Substitutions in a nanobody directed at a bacterial carrier domain

Target, a carrier domain-containing protein from Pseudomonadota: MNENTVGTHTIDEIILIISEVLQLSDRVRQRMTAETQLLGAVPEFDSMAVVSVITALEEHYGFVIDDDEVEASTFETVGSLVDFVNGKLL

Starting nanobody binder, numbered sequentially along its chain: QVQLQESGGGLVQAGGSLRLSCAASGSLSSLALIGWYRQAPGKQRELVAHSVGRLLPFYADSVKGRFTISRDNAKNTVYLQMNSLKPEDTAVYYCNAYQKTPSGGLEEYWGQGTQVTVSS

A model of the two together, with the target as the first chain:
């Protein structure tokens, strides 16, 4: 009987996905929070990173993302990405 | 299997404009990373512009404000509008796409290139 709702575990899962895609150190990964800025703030989070994160999310969660479902603000922070994923999982 | 074919290159005077087109055949995701690279004689190929589908346009500093990348999903075609062209824009321009395969891998596709020559 775990605390697991999709929202609770989703942030940890998304941080791991981002960390793997960007090859971030454990130190950087452990400091990430919902408020951590991504697109435009982390130099490694460029357009190729966005494609790689989208691909990893689709593989991990088993859904498909279309371009009309996302916008630049979706990738602004860890939290905005988590919110998007939670919306897809409902 | 995706094939990319560029068109629209040619000879143009400095200050002029060209629009490059890249027609994609086959299945290309609406969220594919699509872009334009160029290679001038004696130089390495460099990124000019790319976008994730129609989102997140990125431009090299040397072309910001002069070039615009866009995509028409209905025509499965990517464009590069090039304005205020300079002699240093002379290069072969290549269309590129990068997407997920059904097996979960990532694939990269290149066109054969189109020559752009800007005379002073």
């Amino acid at each position: 009987m775990n605390e697991n709702t999709v929202g609770t575990h989703t942030i940890d899962e998304i941080i791991l996905i981002i960390s793997e895609v960007l090859q971030l150190s454990d130190r950087v990964r452990q400091r990430m929070t919902a408020e951590t800025q991504l697109l435009g703030a982390v130099p490694e989070f460029d357009s190729m990173a966005v494609v790689s994160v989208i691909t990893a999310l689709e593989e991990h969660y088993g859904f498909v993302i279309d371009d009309d479902e996302v916008e630049a603000s979706t990738f602004e922070t860890v939290g905005s990405l988590v919110d998007f994923v939670n919306g897809k999982l409902l | 299997q995706v094939q990319l074919q560029e068109s629209g290159g040619g000879l143009v005077q400095a200050g002029g404009s060209l629009r490059l087109s890249c027609a994609a055949s086959g299945s290309l995701s609406s969220l594919a990373l699509i872009g334009w690279y160029r290679q001038a004689p004696g130089k390495q190929r460099e990124l000019v512009a790319h976008s994730v589908g129609r989102l997140l346009p990125f431009y090299a500093d040397s072309v910001k404000g002069r070039f615009t990348i866009s995509r028409d999903n209905a025509k499965n075609t990517v464009y590069l509008q090039m304005n205020s062209l300079k002699p240093e824009d002379t290069a072969v321009y290549y269309c590129n796409a990068y997407q997920k395969t059904p097996s979960g891998g990532l694939e990269e596709y290149w066109g054969q290139g189109t020559q752009v020559t800007v005379s002073s």

All structures and effects reported here were computed, and none was measured.

1. Four binder substitutions came together: S to A at position 30, L to Q at 31, L to V at 33 and R to V at 54. S30 and R54 had engaged the target's D67, L31 its I54 and I65–D67, and L33 its S47, M48 and V51. With these introduced, predicted affinity fell. No reliable complex emerged, and no single substitution could be blamed.

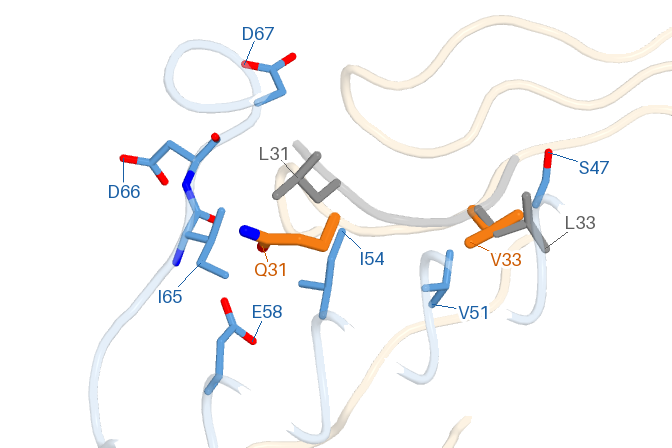
L to Q at 31 and L to V at 33, overlaid on the earlier pose near V51, I54 and D67, with old side chains gray, new ones orange and target residues blue. The close-ups each come from a single predicted structure, whose polar contacts are dashed; the text goes by what most predictions agree on, which may be fewer bonds.

2. L to F at position 33 replaced the CDR1 leucine lying against the target's helical S47, M48 and V51. The mutant was predicted to bind worse and was dropped. Its placement was uncertain; a rigid ring may have been too bulky there.

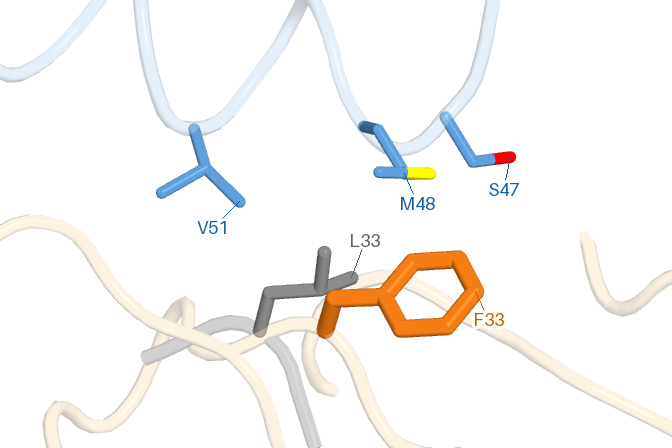
L to F at 33, with target S47, M48 and V51.

3. S to R at position 30 removed a hydrogen bond to the backbone of target D67. Once this was made, the modelled interaction was undermined. No dependable pose explained why a positive charge failed beside an acidic loop.

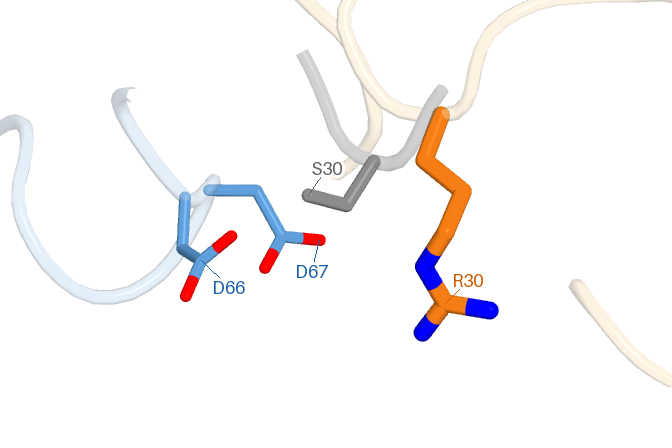
S to R at 30, with target D66 and D67.

4. L to M at position 31 altered a side chain touching the target's I54, I65, D66 and D67. In the prediction, this appeared neutral. Methionine, similarly hydrophobic but more flexible, kept those contacts and added V70 without benefit. Leucine stayed.

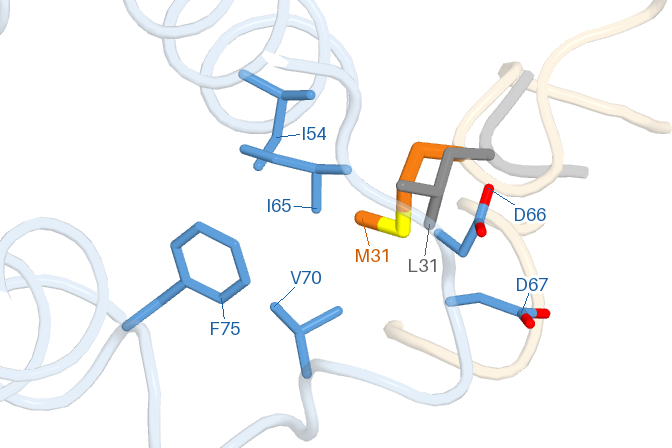
L to M at 31, with target I54, I65, D67 and V70.

5. L to F at position 106 enlarged a CDR3 residue resting on target T55. The complex was predicted to bind less tightly than the running best. It had no well-defined arrangement, perhaps because the ring crowded the helix.

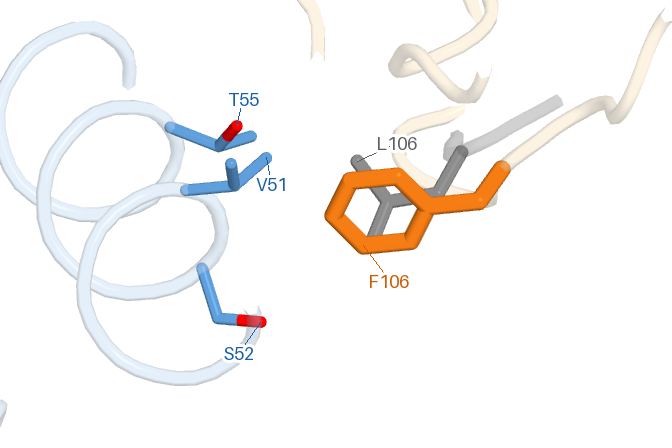
L to F at 106, with target V51, S52 and T55.

6. S to N at position 30 again replaced the serine bonded to target D67. With it introduced, predicted affinity held steady. Asparagine hydrogen-bonded to D66 instead, apparently an even exchange, and serine was retained.

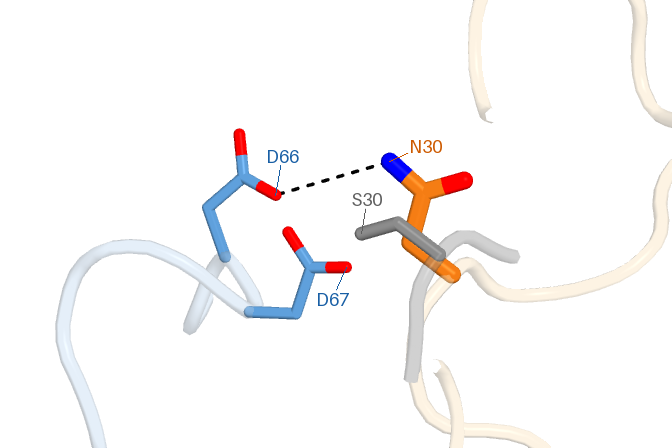
S to N at 30, with target D66 and D67.

7. CDR2 received H to T at position 50, V to Q at 52, R to H at 54 and L to H at 55. H50 had touched the target's S47, V52 its S47, V50 and V51, R54 its D67, and L55 its V70. This mutant, predicted to bind worse, was set aside. It could not be placed reliably; putting polar groups against valines was one possible cost.

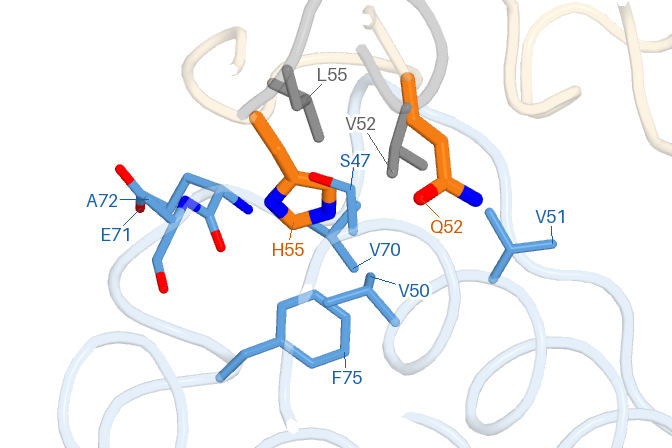
V to Q at 52 and L to H at 55, overlaid on the earlier pose near target V50, V51 and V70.

8. A to R at position 32 lengthened a CDR1 residue that had no stable target contact. Once it was made, the predicted interaction was greatly strengthened, and the mutant became the running best. R32 lay against the target's V51 and I54, hydrogen-bonded to T55 and formed a salt bridge with E58. Arginine's hydrocarbon stem and charged tip probably suited this partly hydrophobic, partly acidic helix. The binder also shifted: L31 left target I54, I65 and D66, while R54 gained D68, V70 and E71.

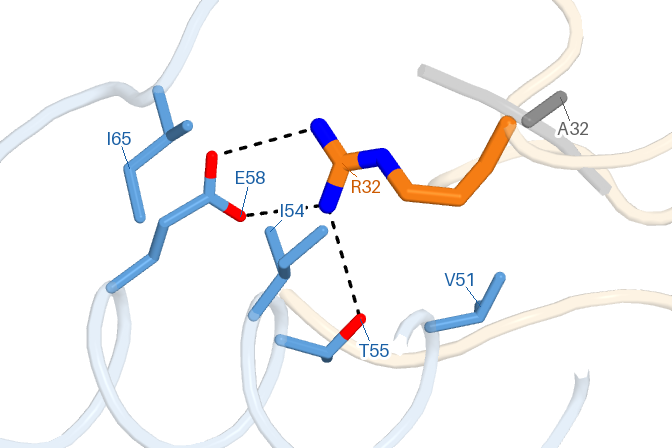
A to R at 32, with target V51, I54, T55 and E58.

9. S to M at position 30 changed a residue that by now made no lasting target contact. Computationally, it appeared neutral and was not kept. Methionine found no partner either, and the binder's R32 lost its hydrogen bond to T55 at no evident cost.

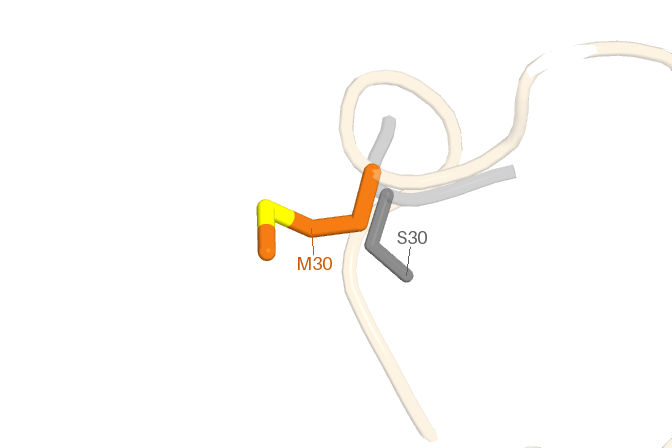
S to M at 30, with no target residue close enough to draw.

10. V to L at position 52 extended a CDR2 side chain seated on target S47 and V51. The modelled complex bound less tightly than the running best. Leucine touched I54 instead, while the binder's R32 lost I54 and R54 lost V70 and E71. The longer side chain probably disturbed its neighbours' fit.

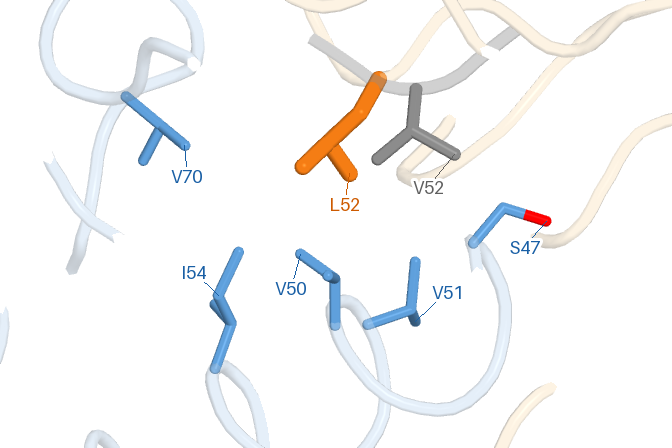
V to L at 52, with target S47, V51 and I54.

11. Q to A at position 99 shortened a CDR3 residue with no persistent target contact. With this introduced, predicted affinity fell. The binder's R32, H50 and F58 lost contacts with T55, S47 and L39 respectively, although framework R71 gained a salt bridge to D67. Glutamine may have supported the binding loops indirectly.

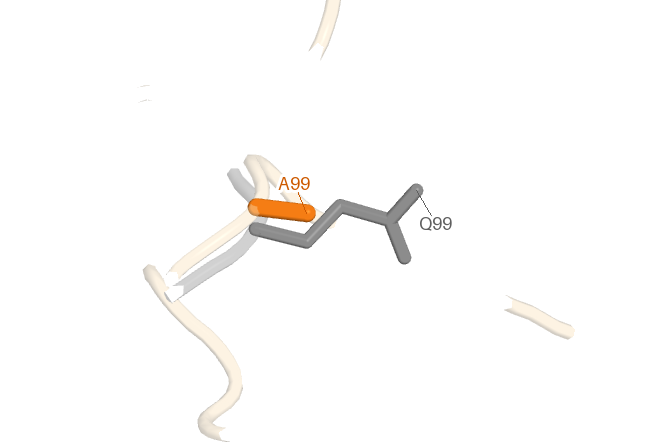
Q to A at 99, with no target residue close enough to draw.

12. L to R at position 55 came with T to P at 101, S to G at 103 and E to T at 108. Only L55 had consistently touched the target, at L39, V50, V70, E71 and A72. The mutant was predicted to bind better and became the running best. R55 merely grazed D68, V70 and E71, the binder's L56 gained V50 and V70, and the new CDR3 residues stayed clear. A more positive binder may have suited the acidic target, but no substitution was tested alone.

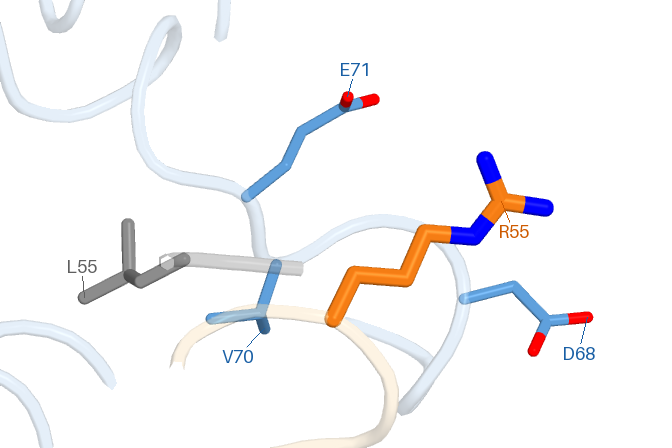
L to R at 55, with the old binder overlaid on the new pose near target D68, V70 and E71.

13. The next mutant combined G to E at position 53, R to T at 54, Y to N at 98 and L to G at 106. G53 had brushed the target's D67, R54 had bonded to its backbone, Y98 had touched M48, and L106 V51. Once these were made, the predicted interaction was severely undermined, leaving no credible pose. Lost hydrophobic contact and an acid near D67 were both plausible causes.

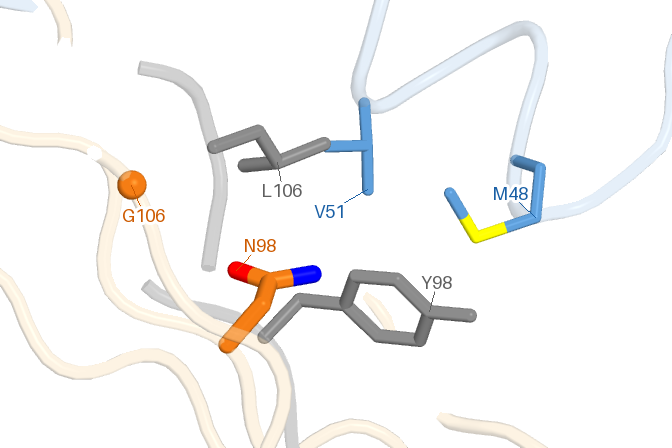
Y to N at 98 and L to G at 106, overlaid on the earlier pose near target M48 and V51.

14. G to I at position 53 accompanied L to I at 56, F to Y at 58 and Y to H at 98. G53 had bordered the target's D67; L56 had touched V50 and V70–A72; F58, L39, D46, S47 and V50; and Y98, M48. In the prediction, the set appeared to compromise binding badly. No trustworthy structure resulted, so the four effects remained unresolved.

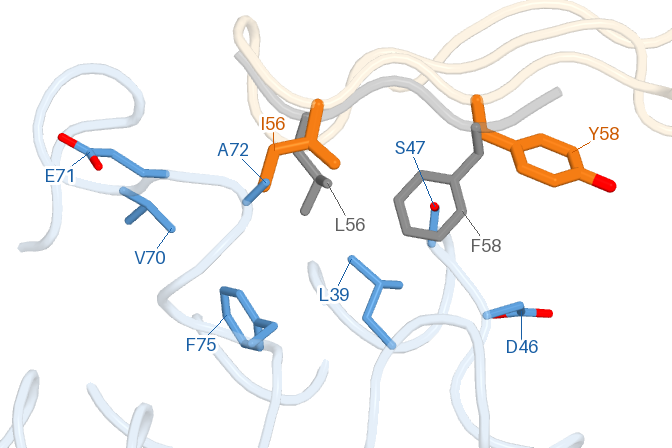
L to I at 56 and F to Y at 58, with target L39, D46, V70 and A72.

15. R to A at position 32 and R to L at 55 restored starting residues, alongside Y to K at 98 and K to R at 100. R32 had bridged to the target's E58 and K100 to E59; R55 had skimmed D68, V70 and E71, and Y98 had touched M48. The complex was predicted to bind less tightly than the running best. In a shifted pose, L55 met V70 and E71, K98 kept M48, and R100 bonded to S52 and T55. Both salt bridges vanished, which probably contributed.

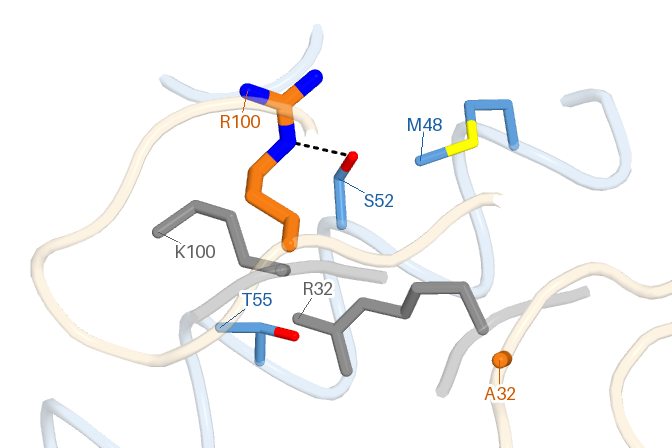
K to R at 100 and R to A at 32, with the old binder overlaid on the new pose near target M48, S52 and T55.

16. G to T at position 53 added a side chain where the binder had only brushed target D67. With it introduced, predicted affinity fell. Threonine bonded to the D67 backbone and touched V70, but the binder's L56 lost V70 and E71. Glycine's small size or flexibility may have mattered more than the added bond.

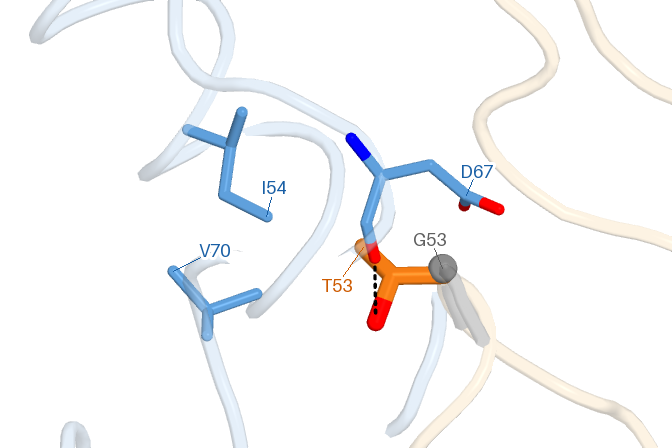
G to T at 53, with target I54, D67 and V70.

17. F to I at position 58 removed the ring lying against the target's L39, D46, S47 and V50. The mutant was predicted to bind far worse and was discarded. No convincing pose remained, suggesting that a smaller, branched hydrophobe could not replace the broad aromatic face.

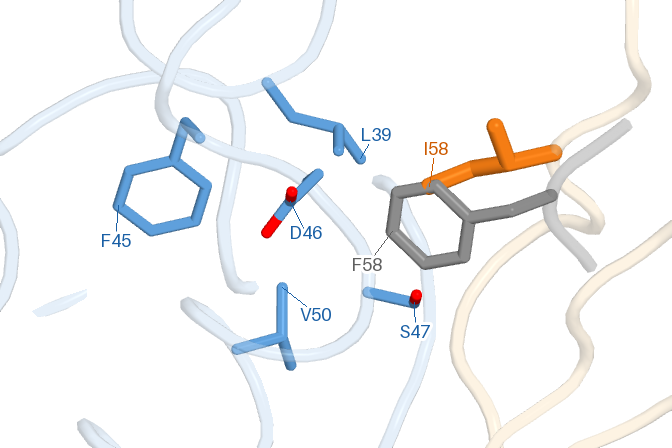
F to I at 58, overlaid on the earlier pose near target L39, D46, S47 and V50.

18. P to M at position 57 changed a CDR2 residue without a regular target contact. Once this was made, the predicted interaction was strengthened, and the substitution was kept. M57 itself stayed clear, but the binder's S29 gained a hydrogen bond to D67, and R55 gained contact with E71 as L56 lost it. Removing proline's backbone constraint may have let the loop settle.

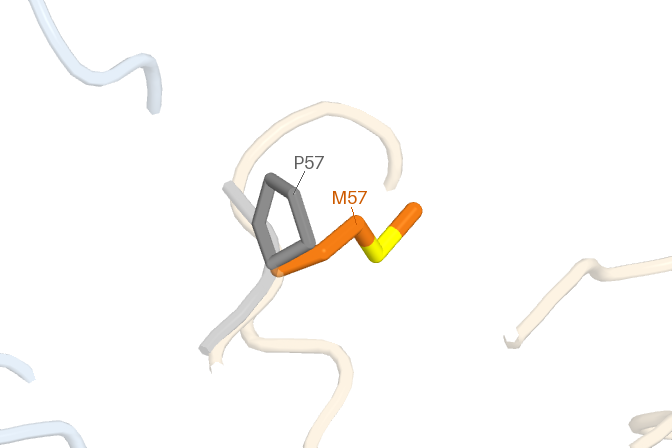
P to M at 57, with no target residue close enough to draw.

The best design carried the substitutions of mutants 8, 12 and 18 and was predicted to bind far better than the start: QVQLQESGGGLVQAGGSLRLSCAASGSLSSLRLIGWYRQAPGKQRELVAHSVGRRLMFYADSVKGRFTISRDNAKNTVYLQMNSLKPEDTAVYYCNAYQKPPGGGLETYWGQGTQVTVSS

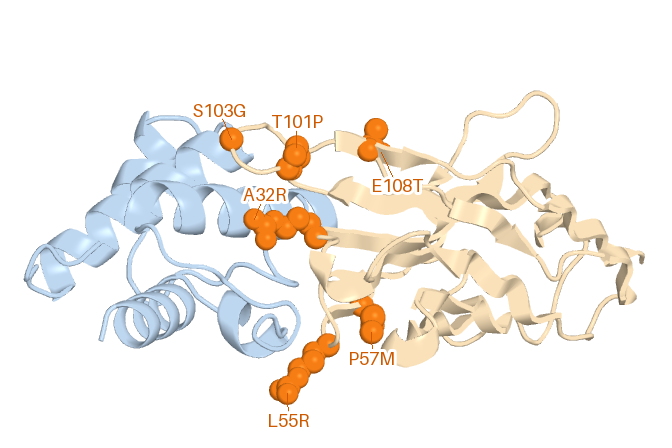
The final complex, with the target pale blue, the binder pale orange and side chains differing from the start as orange spheres.

The predictions favored a closely fitted hydrophobic centre: binder L33 and V52 on target S47 and V51, L106 on V51, Y98 on M48, L56 on V50, V70 and A72, and aromatic F58 on L39, D46 and S47. Around it they favored basic side chains facing target acids, above all R32 at E58, with K100 at E59, R55 at E71 and R71 at D67. Hydrogen bonds from binder H50 to S47, and from S29 and the R54 backbone to D67, completed the interface. Away from the contacts, they preferred methionine to proline at 57 and glutamine to alanine at 99. They argued against phenylalanine at 33 or 106, leucine at 52, threonine in place of G53, isoleucine in place of F58, and arginine at 30 in the starting pose.